# Mutating a minibinder against a PPOX class F420-dependent oxidoreductase

The starting design is a 64-residue minibinder that rests a helix, two loops and a pair of strands against its target, a PPOX class F420-dependent oxidoreductase from Acidimicrobiales.

Target sequence: MATIPSPAQTLLGSDAVAHVWTTNPDGSPQVSVVWVIAQEDEIVFGCDGDSVKARNLATDPSILLSIEDTERNERGFQRHLVIRGKARIEPGPDPELMDKLAVKYTGLKRHPLAMRDSPSALIVRVTIDRISGVGPWIDESD

Starting design: MTYRERVKLAKEAIIEAGKLIHELNPDDPYVSRAEVFEALKELGYDSLPIKLDYGGFEILEPRQ

Predicted starting complex, target first:
Amino acid sequence: MATIPSPAQTLLGSDAVAHVWTTNPDGSPQVSVVWVIAQEDEIVFGCDGDSVKARNLATDPSILLSIEDTERNERGFQRHLVIRGKARIEPGPDPELMDKLAVKYTGLKRHPLAMRDSPSALIVRVTIDRISGVGPWIDESD
Amino acid sequence: MTYRERVKLAKEAIIEAGKLIHELNPDDPYVSRAEVFEALKELGYDSLPIKLDYGGFEILEPRQ
């Protein structure tokens, strides 16, 4: 289990969206967009219980998140954070989490996707196995 | 329109829709899918190919 380095905390605290990748039963990737928040050393987001990502994570908890930064490194490569980890699924809804996400991404008090007709809202918590990508969250010399 | 541009547009459109719904229903902490899509339509985003999720969205592609 890895800790989140300070530069990654900064990106995760921004309004950058995350792409979440899960594994379909046939081994192909499934991708969707989530609004995330870092809590301690975990990444947290919500989803519908009947979503493809929820079904995939129920059988294979391996998950990859990618977050693109607006900055480039000194060689002109786009900075991005890649998080590989394991998903732990908890029951939702979680209105307090949705309020925090709303403030973070929109500045509004209420989340525009806090849908009452999400038939089995779930909370996903990602424990981090590895951090990679391009940027100050890894130890590399450019 | 590239995938990256569609994601950015979807995020912006959802935020605008949320503002409209919140103004119309200030005491309701929740929304419905129908309310979100109707707000998107009123704002001119009625052709945006997205699937809504609790806390996220998916960019839709033509089925093949």

The binder's first helix runs from target His19 past Trp35 to Leu108, and the following loop lies along target residues 110 to 116. Between the binder's strands, Tyr54 sits among target Cys47, Pro93, Met98 and Ala114, while the second strand bonds to the backbone of target Val33.

All structures and binding effects here are predicted by computation, and none is measured. Each variant is made from the reference, the best design so far, and compared with it. Residues belong to the binder unless marked as the target's.

## 1. p.Phe57Leu and p.Glu58Arg

Q: What follows from changing two neighbours in the second strand?

A: Computed binding goes down sharply. In the reference, Phe57 lies against target Val33 and bonds to its backbone, while Glu58 touches target Ser32. The variant cannot be placed reliably, so its contacts are unknown.

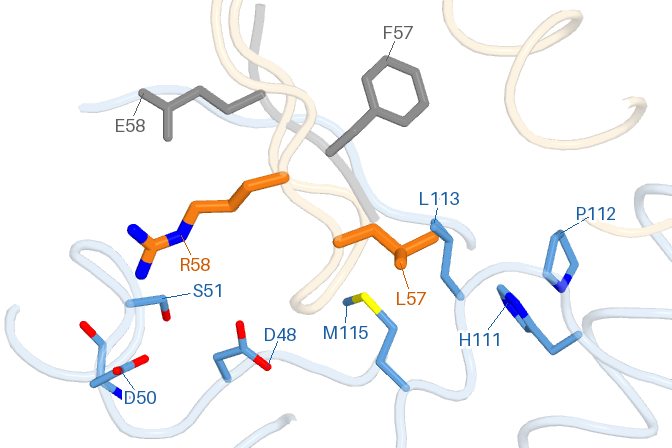
p.Phe57Leu and p.Glu58Arg overlaid on the reference pose, with old side chains gray, new ones orange, and target residues, including Asp48 and Leu113, blue. Here and below, any dashes link polar atoms that lie close in one sampled model; the discussion ignores those that don't recur across predictions.

## 2. p.Tyr54Asp and p.Gly56Ala

Q: How does an acid between the strands fare with a methyl group added nearby?

A: This is a far poorer predicted binder, with no dependable pose. Aspartate probably suits the largely nonpolar pocket around Tyr54 badly. Alanine may also crowd the spot where Gly56 grazes target Val33, Val34 and Leu113.

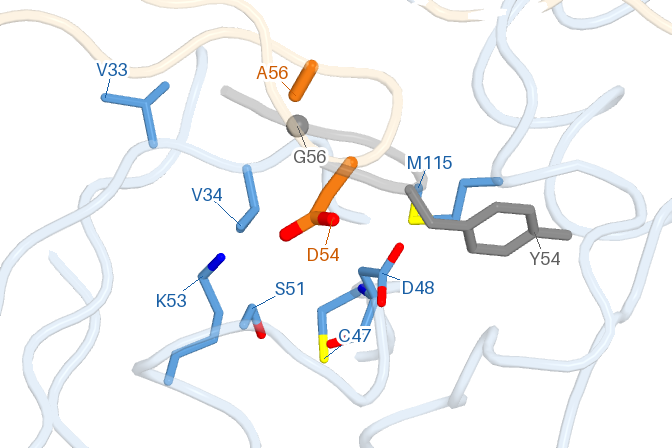
p.Tyr54Asp and p.Gly56Ala with target Val33, Val34, Cys47 and Asp48.

## 3. p.Val31Ile and p.Gly56Asp

Q: What if a loop valine grows and the strand glycine becomes an acid?

A: The variant underperforms badly in silico, and its placement is uncertain. Val31 touches target Met115 and bonds to the backbone of target Arg116. Isoleucine could plausibly do both, making the added bulk and charge at 56 the likelier cause.

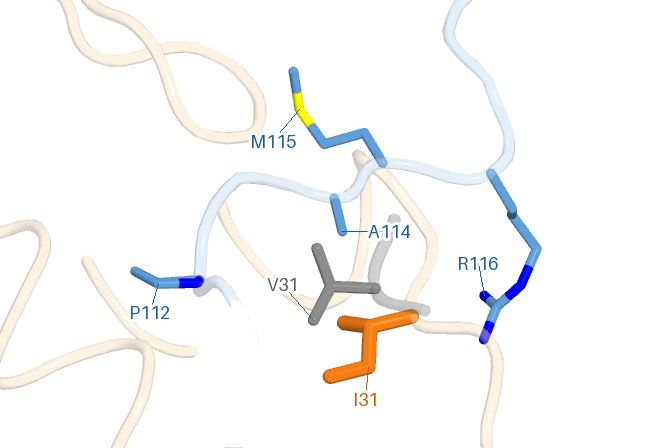
p.Val31Ile overlaid on the reference pose, near target Pro112, Met115 and Arg116.

## 4. p.Glu35Gln and p.Phe57Ile

Q: What comes of removing a second-helix charge and a strand ring?

A: Computed binding goes down. Glu35 only brushes target Arg116, and Gln35 has no lasting contact. Ile57 scarcely reaches target Val33 and loses the backbone bond, while Val7 and Lys11 also shed contacts. Isoleucine may seat the strand less well than a ring.

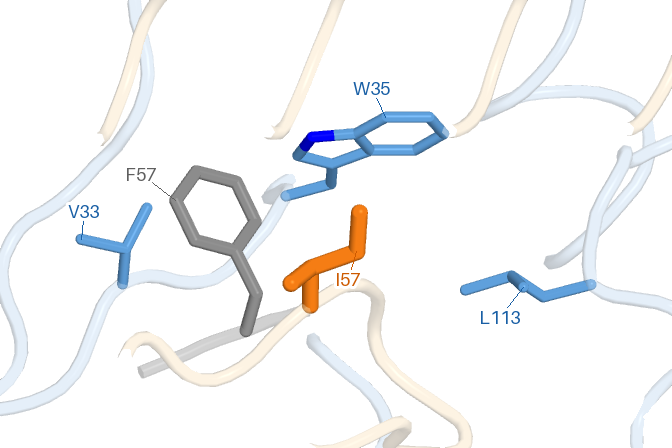
p.Phe57Ile beside target Val33, Trp35 and Leu113.

## 5. p.His22Glu and p.Tyr54Phe

Q: What happens when the first helix gains an acid and residue 54 loses its hydroxyl?

A: The variant is a better predicted binder and becomes the reference. Where His22 touches target Arg110, Glu22 meets target Leu108 and bonds to the backbone of target Lys109. Phe54 still fills the pocket without tyrosine's hydrogen bond to target Asp94, so that bond appears dispensable. Either mutation could supply the gain.

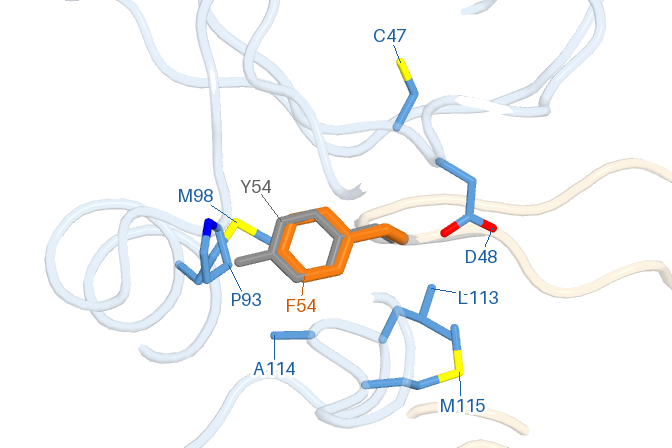
p.Tyr54Phe among target Cys47, Pro93, Met98 and Ala114.

## 6. p.Ile14Thr and p.Glu22Gln

Q: How do two neutral, polar replacements in the first helix perform?

A: They underperform heavily in silico, leaving no trustworthy pose. Ile14 covers a nonpolar patch of target Trp35, Pro112 and Leu113, for which threonine may be too small and polar. Glutamine might also disturb Glu22's bond to target Lys109.

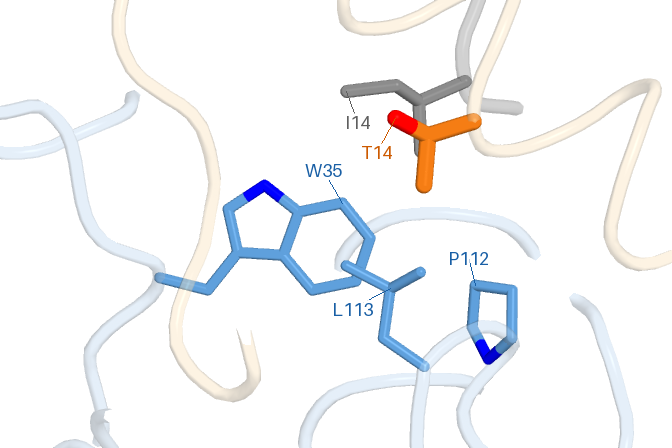
p.Ile14Thr facing target Trp35, Pro112 and Leu113.

## 7. p.Val31Pro and p.Phe57Trp

Q: What do a loop proline and a larger strand ring bring?

A: Computed binding goes up, and both mutations join the reference. Trp57 keeps its hold on target Val33 and extends to target Val17 and Trp35. Pro31 gives up target Met115 but retains target Pro112 and Arg116, while neighbouring Tyr30 gains hydrogen bonds to target Pro95 and Asp99. Broader nonpolar coverage and a stiffer loop may both contribute.

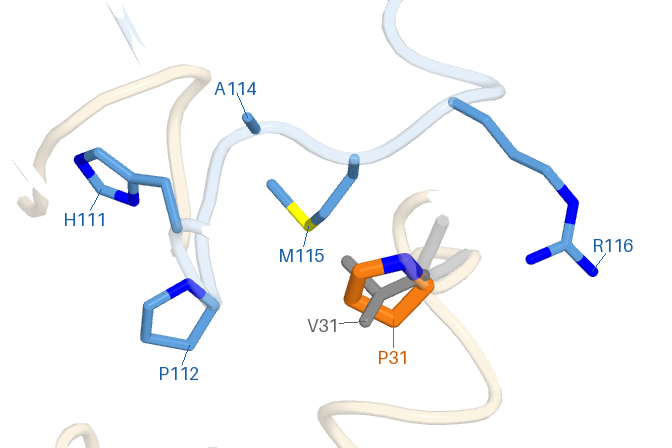
p.Val31Pro beside target Pro112, Met115 and Arg116.

## 8. p.Val7Met and p.Asp53Glu

Q: What does lengthening side chains in the first helix and first strand do?

A: It yields a much poorer predicted binder. Met7 keeps target His19 and adds target Val33. Glu53 retains the salt bridge to target Lys53 but loses the close fit against target Cys47 and Asp48, and Gly55 loses its backbone bond to target Trp35. The longer acid may displace this turn.

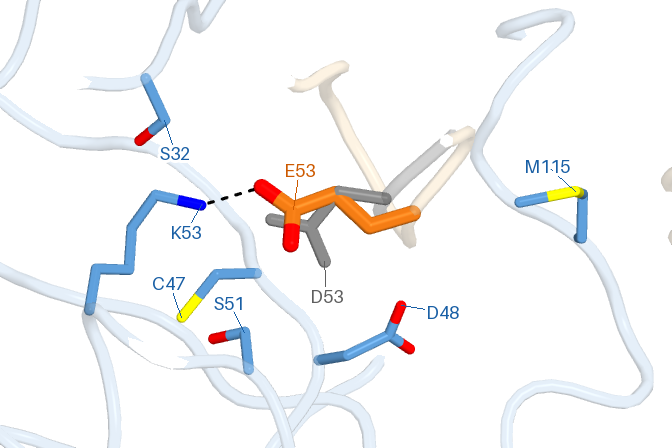
p.Asp53Glu with target Cys47, Asp48 and Lys53.

## 9. p.Tyr30Gln and p.Arg33Glu

Q: Suppose a loop ring is removed and a second-helix charge reversed. What results?

A: Computed binding falls steeply, and no clear pose emerges. Tyr30 lies against target Pro95, Arg110 and Ala114, a surface glutamine probably covers less well. Arg33 pairs with target Asp48, which could repel glutamate.

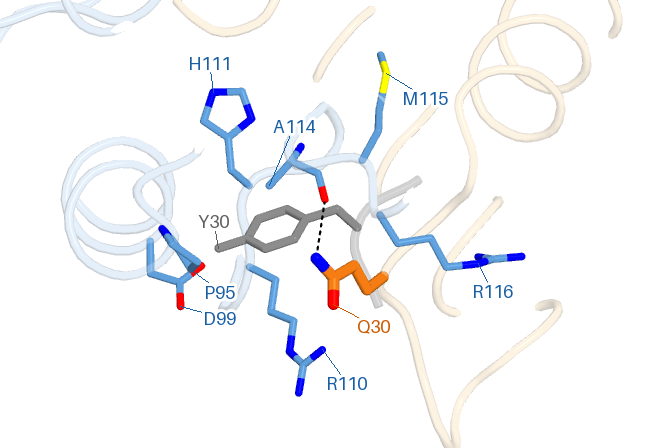
p.Tyr30Gln near target Pro95, Asp99, Arg110 and Ala114.

## 10. p.Ile15Thr and p.Glu22Asp

Q: How does shortening two first-helix side chains turn out?

A: The result is a poorer predicted binder. Thr15 keeps target Thr106 but loses target Trp35, and Asp22 only skims target Leu108 and Lys109, without glutamate's hydrogen bond. Reduced nonpolar contact at 15 is one possible cause.

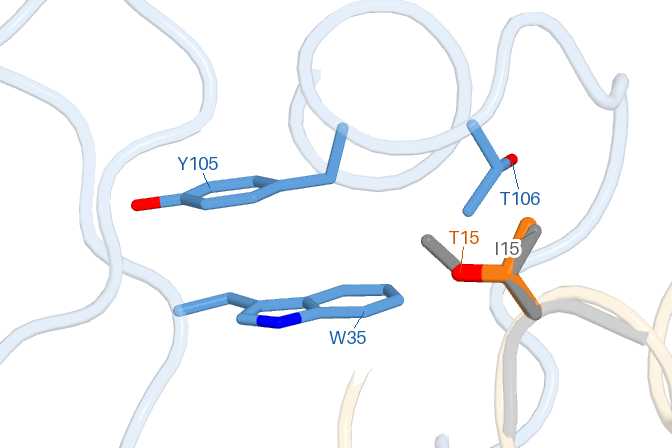
p.Ile15Thr beside target Trp35, Tyr105 and Thr106.

## 11. p.Tyr3Phe and p.Ile14Leu

Q: What is the effect of dropping a hydroxyl and moving a branch in the first helix?

A: In silico, the variant greatly underperforms and finds no reliable placement. Phenylalanine lacks the hydroxyl for Tyr3's hydrogen bond to target His19, and leucine may fit target Pro112 and Leu113 less snugly than Ile14. The two effects cannot be separated.

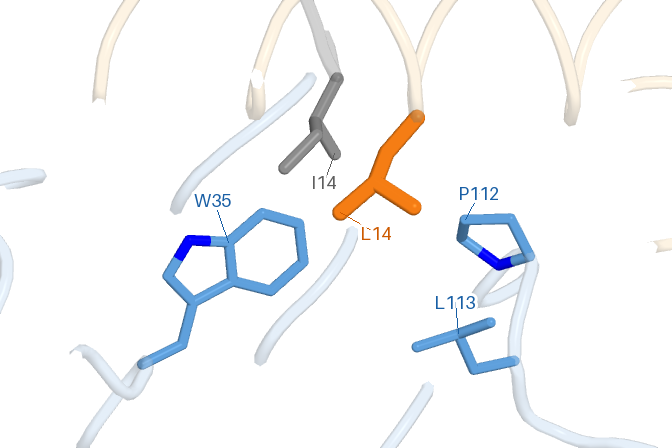
p.Ile14Leu with target Trp35, Pro112 and Leu113.

## 12. p.Arg33Ile and p.Trp57Phe

Q: What if residue 33 turns nonpolar and residue 57 reverts?

A: Computed binding is about unchanged, and the reference stays. Ile33 loses the salt bridge to target Asp48 but rests on target Met115 and Asp117. Phe57 keeps target Val33 while releasing target Val17 and Trp35. New contacts from Leu52 and Glu58 may compensate.

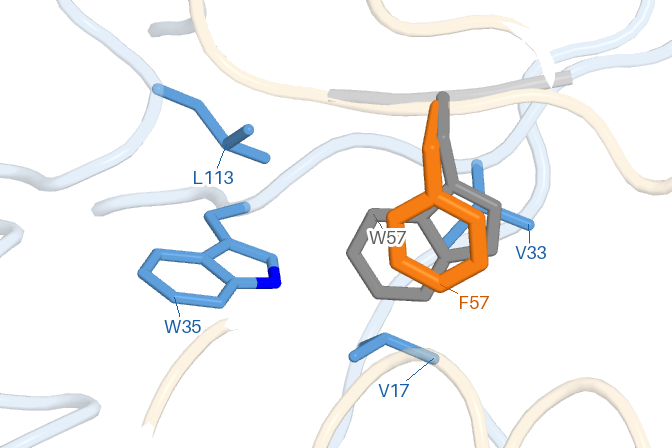
p.Trp57Phe against target Val17, Val33 and Trp35.

## 13. p.Tyr3Ser and p.Arg33Trp

Q: How does the design respond to losing a ring in one helix and gaining one in the other?

A: It becomes a far poorer predicted binder, with an unresolved pose. Serine is probably too short to replace Tyr3 against target His19. Tryptophan cannot form Arg33's salt bridge and may be too bulky beside target Met115.

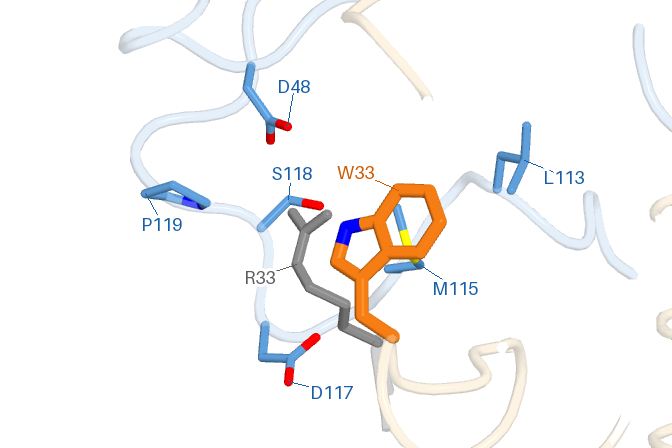
p.Arg33Trp overlaid on the reference pose, near target Asp48, Met115 and Asp117.

## 14. p.Glu22His and p.Phe54Tyr

Q: What does restoring the starting residues at 22 and 54 do?

A: Computed binding goes down markedly. His22 makes no stable contact, forfeiting target Leu108 and Lys109. Tyr54 occupies the same pocket and regains its bond to target Asp94, but loses one to target Asp48. This agrees with variant 5, again without isolating either position.

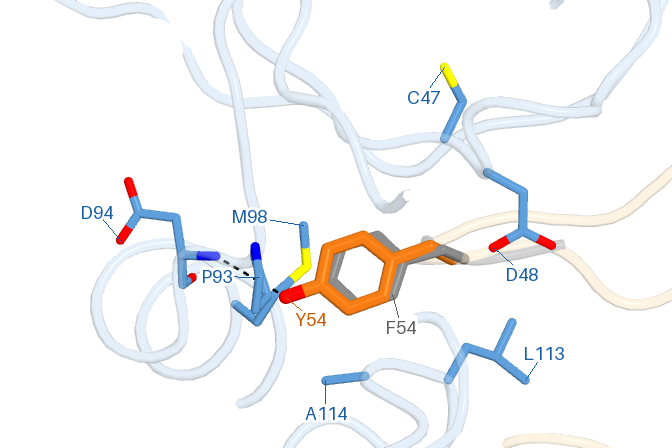
p.Phe54Tyr among target Asp48, Pro93, Asp94 and Met98.

## 15. p.Phe37Tyr and p.Pro49Asp

Q: What comes of more polar residues in the second helix and the loop after it?

A: The variant outperforms the reference in silico and replaces it. Neither position touches the target consistently, before or after. Leu52 regains contact with target Met115, which may reflect an indirect shift, but the contacts do not clearly explain the gain.

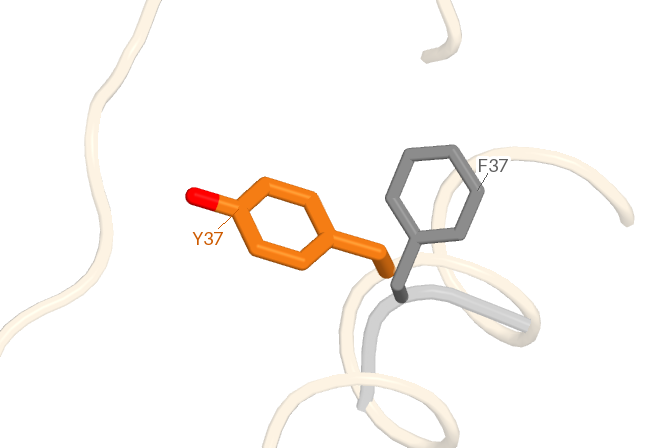
p.Phe37Tyr, with no target residue near enough to draw.

## 16. p.Glu22Gln and p.Gly56Val

Q: How does an amide at 22 combine with a branched residue at 56?

A: Together they make a much poorer predicted binder. Gln22 keeps target Leu108 and Arg110 but loses the bond to target Lys109. Val56 now presses on target Val34, while Ile15, Pro31 and Leu52 lose contacts. As may happen in variants 2 and 3, a side chain at 56 seems to wedge the surfaces apart.

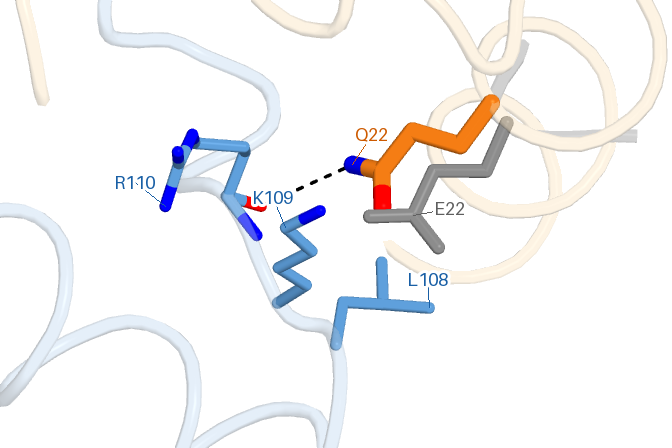
p.Glu22Gln beside target Leu108, Lys109 and Arg110.

## 17. p.Glu22Asp and p.Asp28Pro

Q: What happens with a shorter acid at 22 and a proline in the following loop?

A: Computed binding holds roughly level, so the reference is kept. Asp22 loses glutamate's bonds to the backbone of target Lys109 and Arg110. Whereas Asp28 merely grazes target Arg116, the Pro28 backbone bonds to target Arg110, and Asp27 gains a salt bridge to target Lys109. These gains may offset the loss.

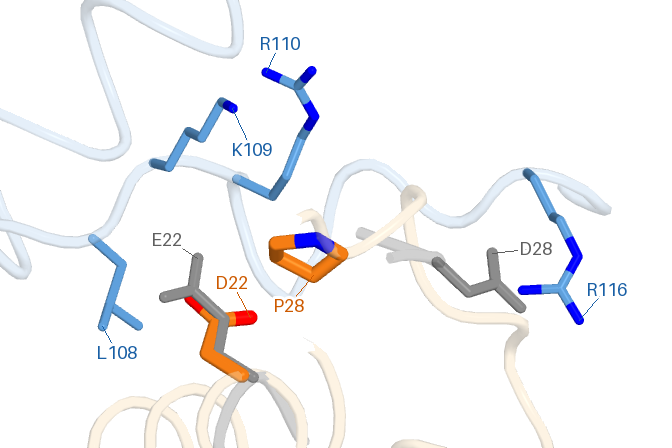
p.Glu22Asp and p.Asp28Pro with target Leu108, Lys109, Arg110 and Arg116.

## The resulting design

Variant 15 is the best overall and a far better predicted binder than the start. It carries p.His22Glu, p.Val31Pro, p.Phe37Tyr, p.Pro49Asp, p.Tyr54Phe and p.Phe57Trp.

Final sequence: MTYRERVKLAKEAIIEAGKLIEELNPDDPYPSRAEVYEALKELGYDSLDIKLDFGGWEILEPRQ

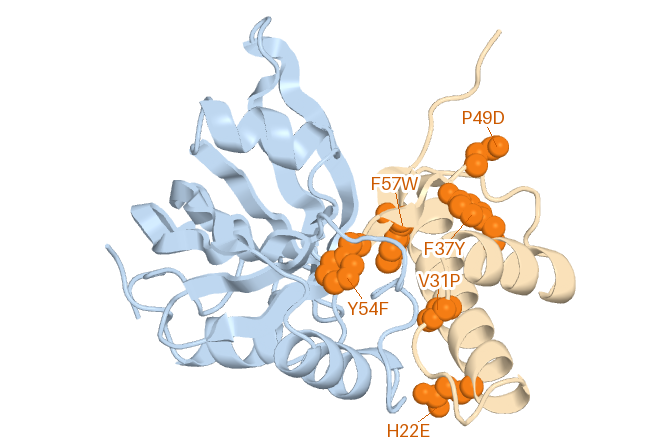
The final complex, with the target pale blue, the binder pale orange and side chains that differ from the start as orange spheres.

## What this target wants

Because the mutations come in pairs, preferences at single positions are inferences. Around the strands, the predictions favor a short acid at 53 near target Lys53, phenylalanine at 54 in the pocket by target Pro93 and Met98, glycine at 56, and an aromatic ring at 57 over target Val33. This arrangement preserves backbone bonds to target Val33, Trp35 and Cys47.

Along the first helix, they favor tyrosine at 3 against target His19, isoleucines at 14 and 15 on the target's nonpolar surface, and glutamate at 22 reaching the backbone of target Lys109. Tyr30 and Pro31 suit the target loop around Pro112 and Ala114, and Tyr37 with Asp49 appears to help indirectly. Isoleucine at 33 and aspartate at 22 are each tolerated in one pairing.

The predictions argue against side chains at 56, aliphatic residues at 57, a longer acid at 53, an acid at 54, glutamate or tryptophan at 33, and even conservative changes at 3 and 14.